User: The target is a cupin domain-containing protein from Nannocystis: MSRTGSAILFLIAMTAGCDRAPTTKSEPTPAEVAKPEPPKSPPLPAAVTSLAQAEHRQKGGGAAQIWALARGQNAFLGKLEMAPGGKVPEHRDPTEEYIHILSGSGKFMIDGQSHEVGPGTTIYMPPGALVSFENGPEPLVAIQVFAGPEPAAKYDAWERVPASP
The binder is a nanobody, and this is its starting sequence: QVKLQESGGGLVQPGESLTLSCAVSVRISSVYILGWYRQAPGKQREMVASITGEGYTNYLDSVKGRFTVSRDNTKNTVKLQMNSLKPEDTAIYYCNAYLGRRGGYYDYWGQGTQVTVSS

Predicted complex (target, then binder):
């Protein structure tokens, strides 16, 4: 059916009261300067890590798995695996979520719209989107980003999987 | 508010069986992962068995072949059949539901039911 579920997702996700047509009349304005922001925390050090070094956690004995690939100041990056036929019931996250599918397939419902997804598909979910997912008959493997990272705190309660010797 | 209520615990002899049941106050078809955990005195809580919405199961290695988790969407319950019980299975058994709410996913726990296998 539709191969561009991202376009439908984008349009639906932007139903907030700020949705208006762009104008062609523009001049740069000096009022772009916002109030000074408070001092930010120092940047985290650069890191290069392998999957084998990543913190590995699981839920339900392996029904869902996460590798924390990077925990940045403004984002979480993970590798997510979901058992075949798993369902992620309706939920909302307070920050942006990006999912890029490496293998497997399934169906997202995002703010009432259905999107079939598979390898190479990228899904963007804005803050507060109502999302559910039905995994297909194969394991799903995906890259997941939370920007900001606050929803990834849930993984801290998942069971740690020890690194192989 | 999500509530879980365990039943079926008790005192048994080695080799006997028990069935634990957990009544769940939300439709279990909306729960991502249902599970049974246990905590023996002085030990960390550990996952014993889990079942997804589509029926995929996982088990702690030491209980495989003896314990079976199942769910009944009509009765809105999850069960743990425990066969060939051993003294090492003595623990408080907790029902767990992992599901989405506003703000993300959360664990919900029952109060626990005691299982004691005499030594």
């Amino acid at each position: 059916m539709s191969r561009t579920g991202s376009a439908i997702l984008f349009l639906i996700a932007m139903t907030a009261g700020c949705d208006r047509a762009p104008t062609t009349k523009s001049e740069p304005t000096p009022a772009e300067v916002a109030k000074p922001e408070p001092p930010k925390s120092p940047p985290l050090p650069a890191a290069v890590t392998s999957l084998a070094q990543a913190e590995h956690r699981q839920k339900g004995g392996g029904a869902a798995q996460i590798w924390a690939l990077a925990r940045g100041q403004n984002a979480f990056l993970g590798k997510l695996e979901m058992a075949p036929g798993g369902k992620v019931p309706e939920h909302r996250d307070p920050t942006e979520e990006y999912i890029h599918i490496l293998s497997g397939s399934g169906k997202f419902m995002i703010d009432g719209q259905s999107h079939e997804v598979g390898p190479g598909t990228t899904i963007y979910m804005p803050p507060g989107a109502l999302v559910s997912f039905e995994n297909g008959p194969e394991p799903l493997v995906a890259i997941q980003v939370f920007a900001g990272p606050e929803p990834a705190a849930k993984y801290d309660a998942w069971e740690r999987v020890p690194a192989s010797p | 508010q999500v509530k879980l209520q365990e039943s079926g615990g008790g005192l048994v002899q080695p080799g006997e069986s028990l069935t634990l049941s957990c009544a769940v106050s939300v439709r279990i078809s909306s729960v991502y992962i249902l599970g049974w955990y246990r905590q023996a005195p002085g030990k960390q809580r550990e996952m014993v068995a889990s079942i997804t919405g589509e029926g995929y199961t996982n088990y702690l290695d030491s209980v495989k072949g003896r314990f079976t988790v199942s769910r009944d969407n009509t009765k809105n319950t999850v069960k743990l059949q425990m066969n060939s019980l051993k003294p090492e299975d003595t623990a408080i058994y907790y029902c767990n539901a992992y599901l989405g709410r506003r703000g993300g996913y959360y664990d919900y726990w029952g109060q626990g039911t005691q299982v004691t296998v005499s030594s």
Where do the two meet?

Expert: On the target, the site combines a strand and glycine turn (Lys59 to Ala64), Met82, the loop from Ala83 to His91, and Trp158 near the end of the chain. The nanobody covers it with its three variable loops, CDR1 to CDR3. In the starting model, binder Tyr32 rests on Lys87, Val88 and Pro89, while binder Asp107 forms a salt bridge with target Lys59. Numbering runs straight along each chain, not by an antibody scheme. Every structure here, and every gain, loss or tie, is a computed estimate, not a measurement.

User: The first round pairs two mutations, tyrosine 32 to phenylalanine in CDR1 and threonine 52 to methionine in CDR2. What happens?

Expert: Tyr32 lies against target Lys87, Val88 and Pro89, and Thr52 only grazes Ala63. Together the mutations are predicted to strengthen binding by a large margin, so both are carried forward. Phe32 keeps its contacts and adds Met82, while Met52 now covers Ala63, Met82, Ala83 and Gly86. The likely reason is more nonpolar surface against a largely nonpolar patch, though the pose also shifts and the pair can't be split into separate credits.

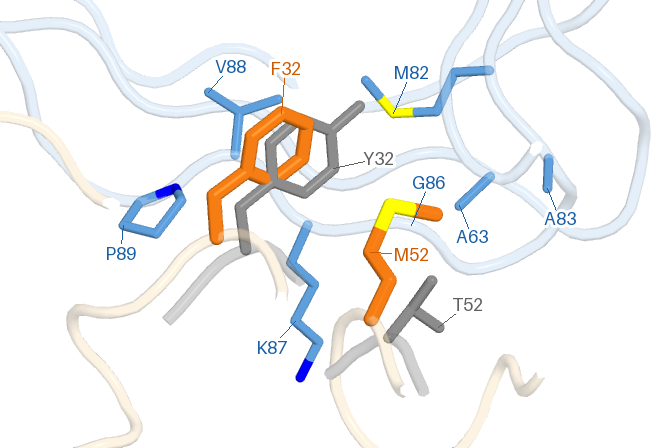
Tyrosine 32 to phenylalanine and threonine 52 to methionine, with the old side chains in gray, the new ones in orange and target residues Ala63, Met82, Ala83, Gly86, Lys87, Val88 and Pro89 in blue. Each close-up shows one of several predicted models, with close polar atoms joined by dashes; the text goes by what most predictions agree on, which may be fewer bonds.

User: What if those same two positions become phenylalanine 32 to methionine and methionine 52 to tyrosine?

Expert: In the running best, Phe32 touches target Met82, Lys87, Val88 and Pro89, and Met52 covers Ala63, Met82, Ala83 and Gly86. The double mutation is predicted to weaken binding greatly, and the running best stays. Met32 retains only Pro89. Tyr52 still reaches Ala63, Met82 and Gly86, and adds Lys87, but binder Met47 loses Gly60 and Gly61. Losing the aromatic ring at 32 may be part of the cost; the pair doesn't show how much.

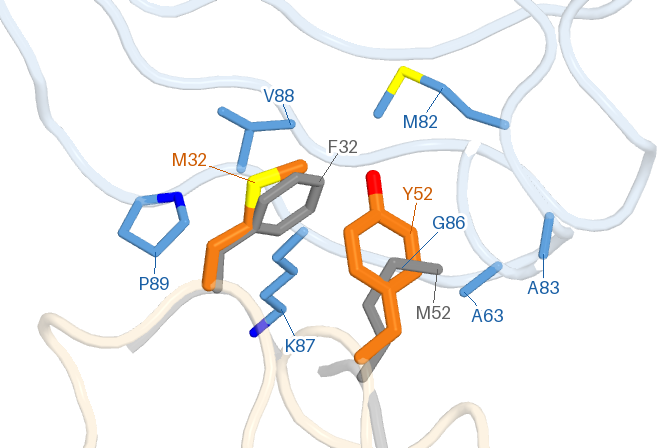
Phenylalanine 32 to methionine and methionine 52 to tyrosine, beside target residues Ala63, Met82, Ala83, Gly86, Lys87, Val88 and Pro89.

User: Take position 52 alone, then: methionine 52 to serine?

Expert: Met52 is the CDR2 side chain spread over target Ala63, Met82, Ala83 and Gly86. With serine there, binding is predicted to weaken by a wide margin, so methionine remains. Ser52 only brushes Ala63, and the pose moves. Serine is probably too short and too polar to replace that nonpolar contact.

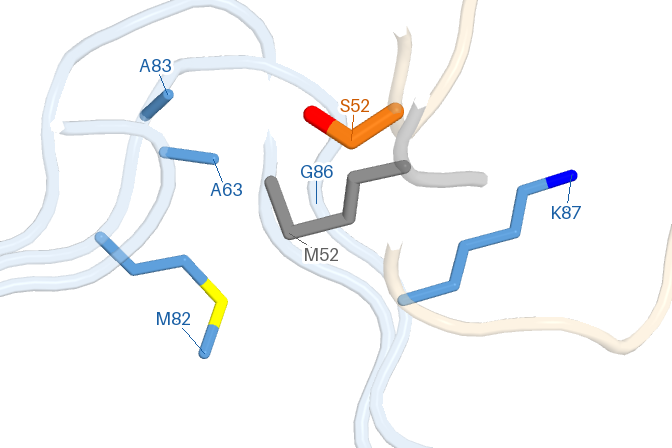
Methionine 52 to serine, with target residues Ala63, Met82, Ala83, Gly86 and Lys87.

User: Another pair: tyrosine 56 to tryptophan in CDR2 and tyrosine 98 to threonine in CDR3. How does it fare?

Expert: Tyr56 packs against target Ala63, Ala83 and Pro84. Tyr98 packs on Lys59 and Trp158 and also hydrogen-bonds to Trp158. This round is predicted to weaken binding, clearly though not drastically, and neither mutation is kept. Trp56 trades Pro84 for Gly62, while Thr98 keeps Lys59 but loses Trp158 altogether. The lost aromatic contact at 98 is a plausible cause, but the round doesn't isolate it.

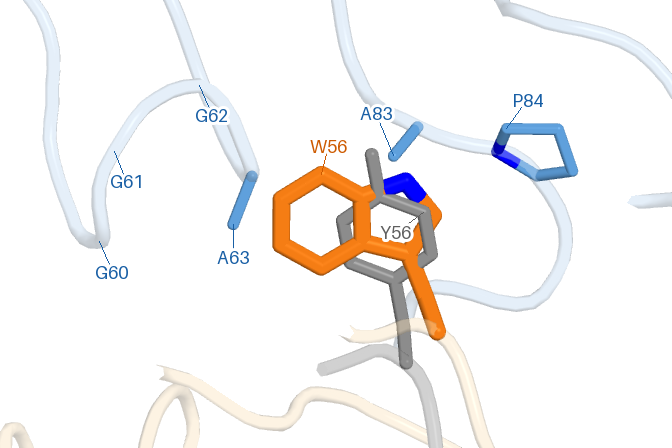
Tyrosine 56 to tryptophan, one of this round's two mutations, with target residues Gly60, Gly61, Gly62, Ala63, Ala83 and Pro84.

User: Back in CDR1, what does phenylalanine 32 to tryptophan do?

Expert: Phe32 starts out against target Met82, Lys87, Val88 and Pro89. The prediction hardly moves: binding is expected to stay about the same, and phenylalanine remains in the running best. Trp32 holds Met82, Val88 and Pro89, reaches Ala64 and Trp158, and hydrogen-bonds to the backbone of Lys87. Both side chains are large and aromatic, which may be what this spot mainly needs; the extra contacts bring no predicted gain.

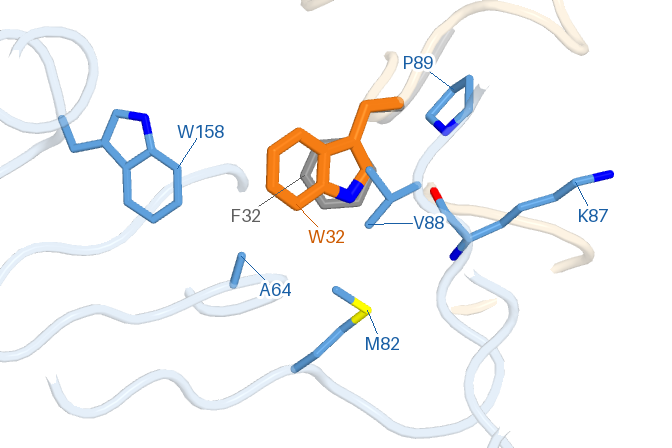
Phenylalanine 32 to tryptophan, with target residues Ala64, Met82, Lys87, Val88, Pro89 and Trp158.

User: And asparagine 58 to glutamine, at the edge of CDR2?

Expert: Asn58 hydrogen-bonds to the backbone of target Gly60 and packs on Gly61. The mutation is predicted to be neutral, and asparagine stays. Gln58 still packs on Gly61 but no longer makes the hydrogen bond. That bond may therefore add little here, at least in the model's estimate.

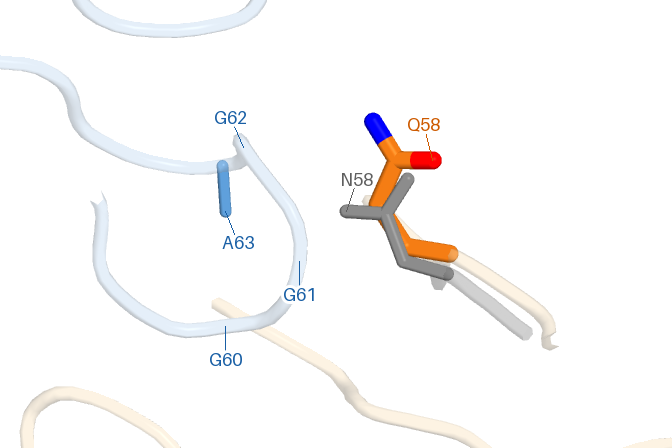
Asparagine 58 to glutamine, near target residues Gly60, Gly61, Gly62 and Ala63.

User: Consider glycine 100 to serine, in CDR3.

Expert: Gly100 has no steady contact with the target. Even so, serine is predicted to strengthen binding, and it joins the running best. Ser100 only skims target His91, too little to account for the gain, so the contacts leave the cause open.

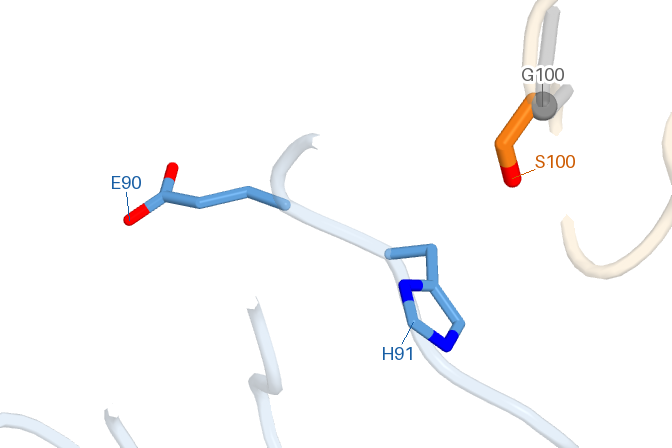
Glycine 100 to serine, with target residues Glu90 and His91.

User: What if position 32 loses its side chain entirely, phenylalanine 32 to glycine?

Expert: Phe32 is still the ring lying over target Met82, Lys87, Val88 and Pro89. Without it, binding is predicted to weaken severely, and the mutation is dropped. The model can't place Gly32 with confidence, so its contacts can't be read. Still, glycine has no side chain to fill the space of the ring, which is the likely problem.

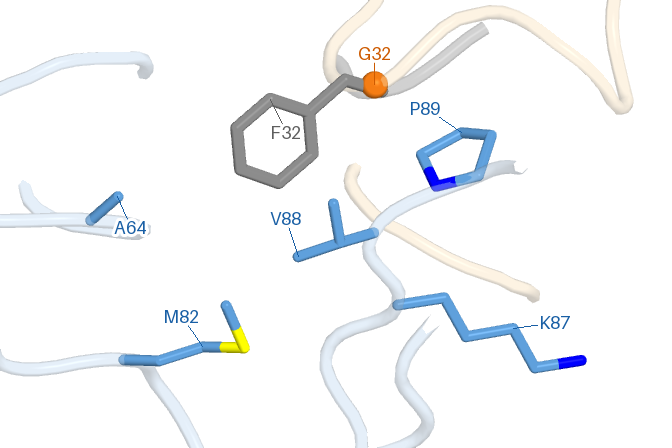
Phenylalanine 32 to glycine, with target residues Ala64, Met82, Lys87, Val88 and Pro89.

User: Could position 100 reach further, with serine 100 to arginine?

Expert: Ser100 merely skims target His91. Arginine is predicted to weaken binding by a large margin, so serine stays. Yet on paper Arg100 gains contacts: it packs on His91, hydrogen-bonds to the backbone of Arg92 and forms a salt bridge with Asp93. Those contacts don't explain the loss, and they show that a longer contact list need not mean a better prediction.

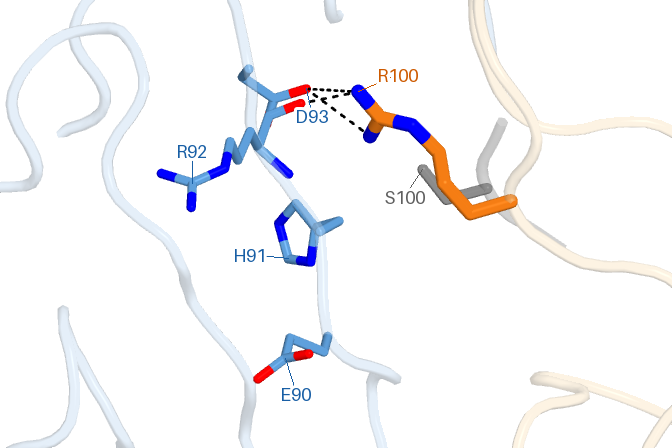
Serine 100 to arginine, with target residues Glu90, His91, Arg92 and Asp93.

User: Now tyrosine 105 to phenylalanine, also in CDR3, which removes just a hydroxyl.

Expert: In the running best, Tyr105 packs on target His91 and Lys154. The mutation is predicted to strengthen binding, and Phe105 is carried forward. It keeps both contacts and adds Val88 and Pro89. A ring without the polar hydroxyl probably suits those two nonpolar residues better.

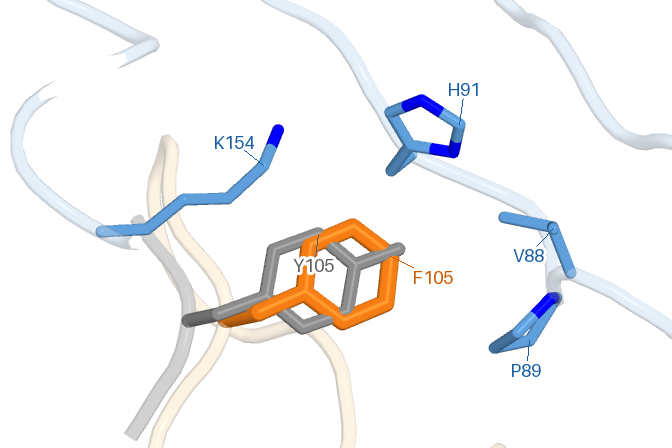
Tyrosine 105 to phenylalanine, with target residues Val88, Pro89, His91 and Lys154.

User: With the background changed, does methionine 52 to serine behave differently?

Expert: Met52 still covers target Ala63, Met82, Ala83 and Gly86. Once more, serine is predicted to weaken binding greatly, and methionine is retained. Ser52 just grazes Ala63, and although binder Ile33 picks up Ala63, that doesn't make up for the loss. The small, polar side chain again seems unable to cover the patch.

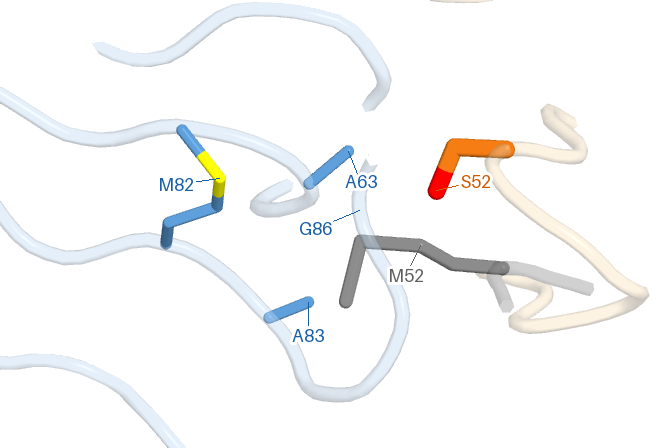
Methionine 52 to serine in the updated background, with target residues Ala63, Met82, Ala83 and Gly86.

User: And tyrosine 98 to serine, this time with no partner mutation?

Expert: Tyr98 packs on target Lys59 and Trp158 and hydrogen-bonds to Trp158. A large drop in binding is predicted, and tyrosine stays. Ser98 scarcely meets Lys59, the pose shifts, Met52 loses Met82 and Phe105 loses Lys154. Serine probably lacks the size and the aromatic ring to hold Trp158.

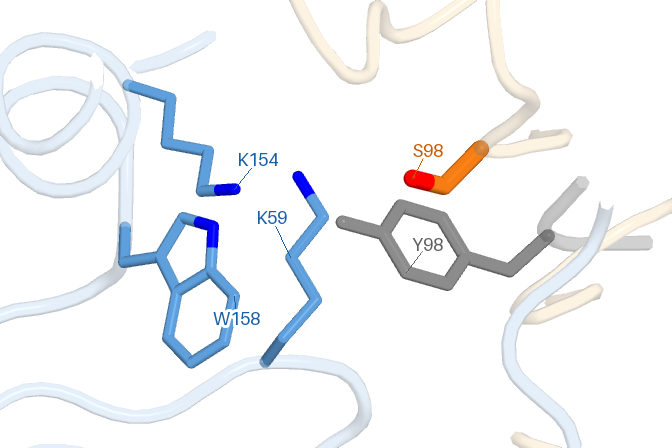
Tyrosine 98 to serine, with target residues Lys59, Lys154 and Trp158.

User: What about isoleucine 33 to tyrosine, beside Phe32 in CDR1?

Expert: Ile33 packs on target Lys59 and Gly60. Tyrosine is predicted to weaken binding greatly, so isoleucine is kept. Tyr33 touches the same two residues, but around it Met47 loses Gly60 and Gly61, and Met52 loses Met82. The bulkier side chain may be disturbing its neighbors.

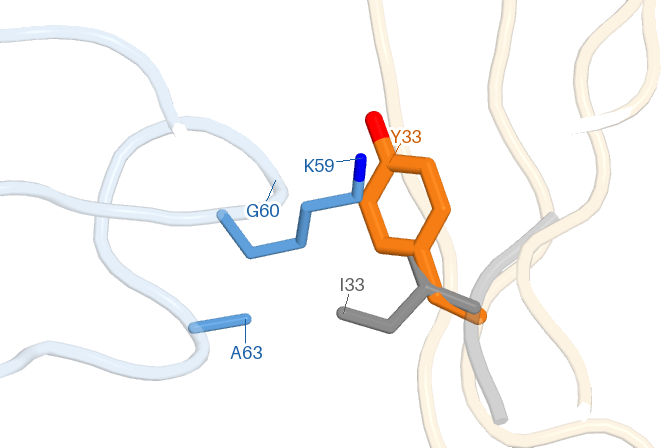
Isoleucine 33 to tyrosine, with target residues Lys59, Gly60 and Ala63.

User: Another double: phenylalanine 32 to glutamate with serine 100 to asparagine?

Expert: Phe32 packs on target Met82, Lys87, Val88 and Pro89, while Ser100 lightly touches Glu90 and His91. The pair is predicted to weaken binding by a wide margin, and neither is adopted. Glu32 keeps only Val88 and Pro89, and Asn100 packs on His91. A charged side chain is a poor match for those nonpolar residues, though the share due to Asn100 is unknown.

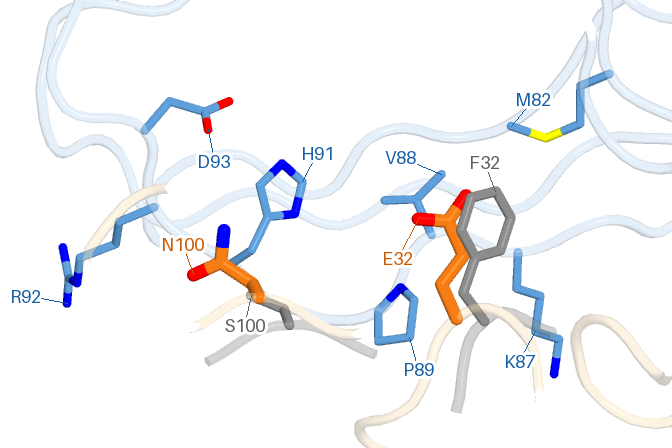
Phenylalanine 32 to glutamate and serine 100 to asparagine, with target residues Met82, Lys87, Val88, Pro89, His91, Arg92 and Asp93.

User: And aspartate 107 to tyrosine, in CDR3?

Expert: Asp107 forms a salt bridge with target Lys59. Replacing it is predicted to weaken binding severely, and aspartate stays. Tyr107 has no reliable modelled position, but it carries no negative charge to pair with the lysine, which probably matters.

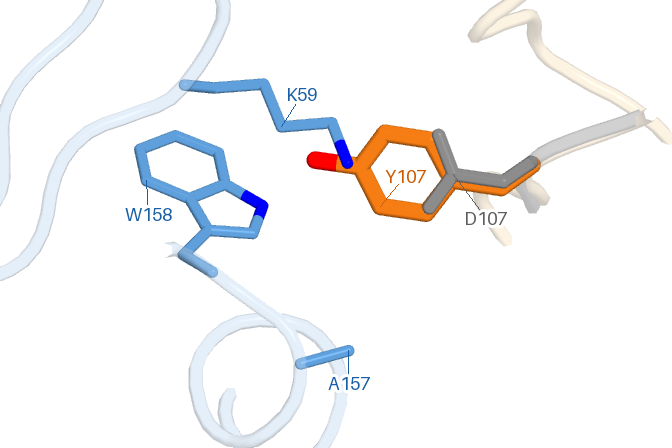
Aspartate 107 to tyrosine, laid onto the earlier design's pose, with target residues Lys59, Ala157 and Trp158.

User: So which design comes out on top?

Expert: The running best after Phe105 was adopted, which differs from the start by Phe32, Met52, Ser100 and Phe105. Its binding is predicted to be much stronger than the starting design's.
Final sequence: QVKLQESGGGLVQPGESLTLSCAVSVRISSVFILGWYRQAPGKQREMVASIMGEGYTNYLDSVKGRFTVSRDNTKNTVKLQMNSLKPEDTAIYYCNAYLSRRGGFYDYWGQGTQVTVSS

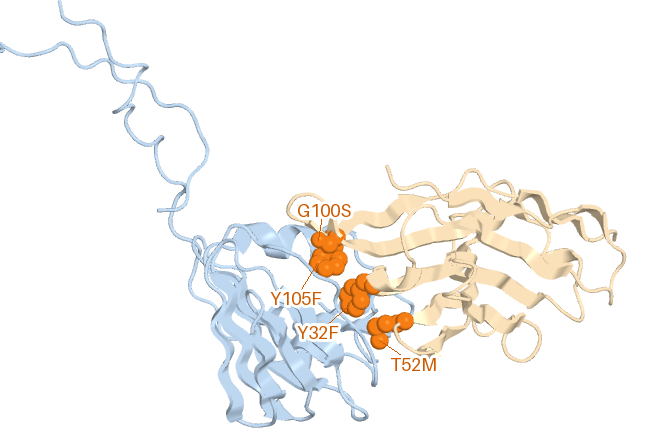
The whole final complex, with the target in pale blue, the binder in pale orange and the side chains that differ from the start as orange spheres.

User: What does this target want from a binder?

Expert: The predictions favor a large aromatic at 32 over Met82, Val88 and Pro89: phenylalanine and tryptophan come out level, glycine fails alone, and methionine and glutamate fail in pairs. At 52 they favor a long nonpolar methionine over Ala63 and Met82, not serine. Tyrosine at 98 serves Trp158, aspartate at 107 answers Lys59, and isoleucine at 33 beats tyrosine. Phenylalanine is preferred to tyrosine at 105, beside Val88 and Pro89. Position 58 tolerates glutamine, and tryptophan at 56 remains unresolved. At 100, serine is favored over glycine and arginine, for reasons the contacts don't reveal. Above all, avoid trimming or charging the side chains that cover the nonpolar patch, and don't judge a mutation by its number of contacts.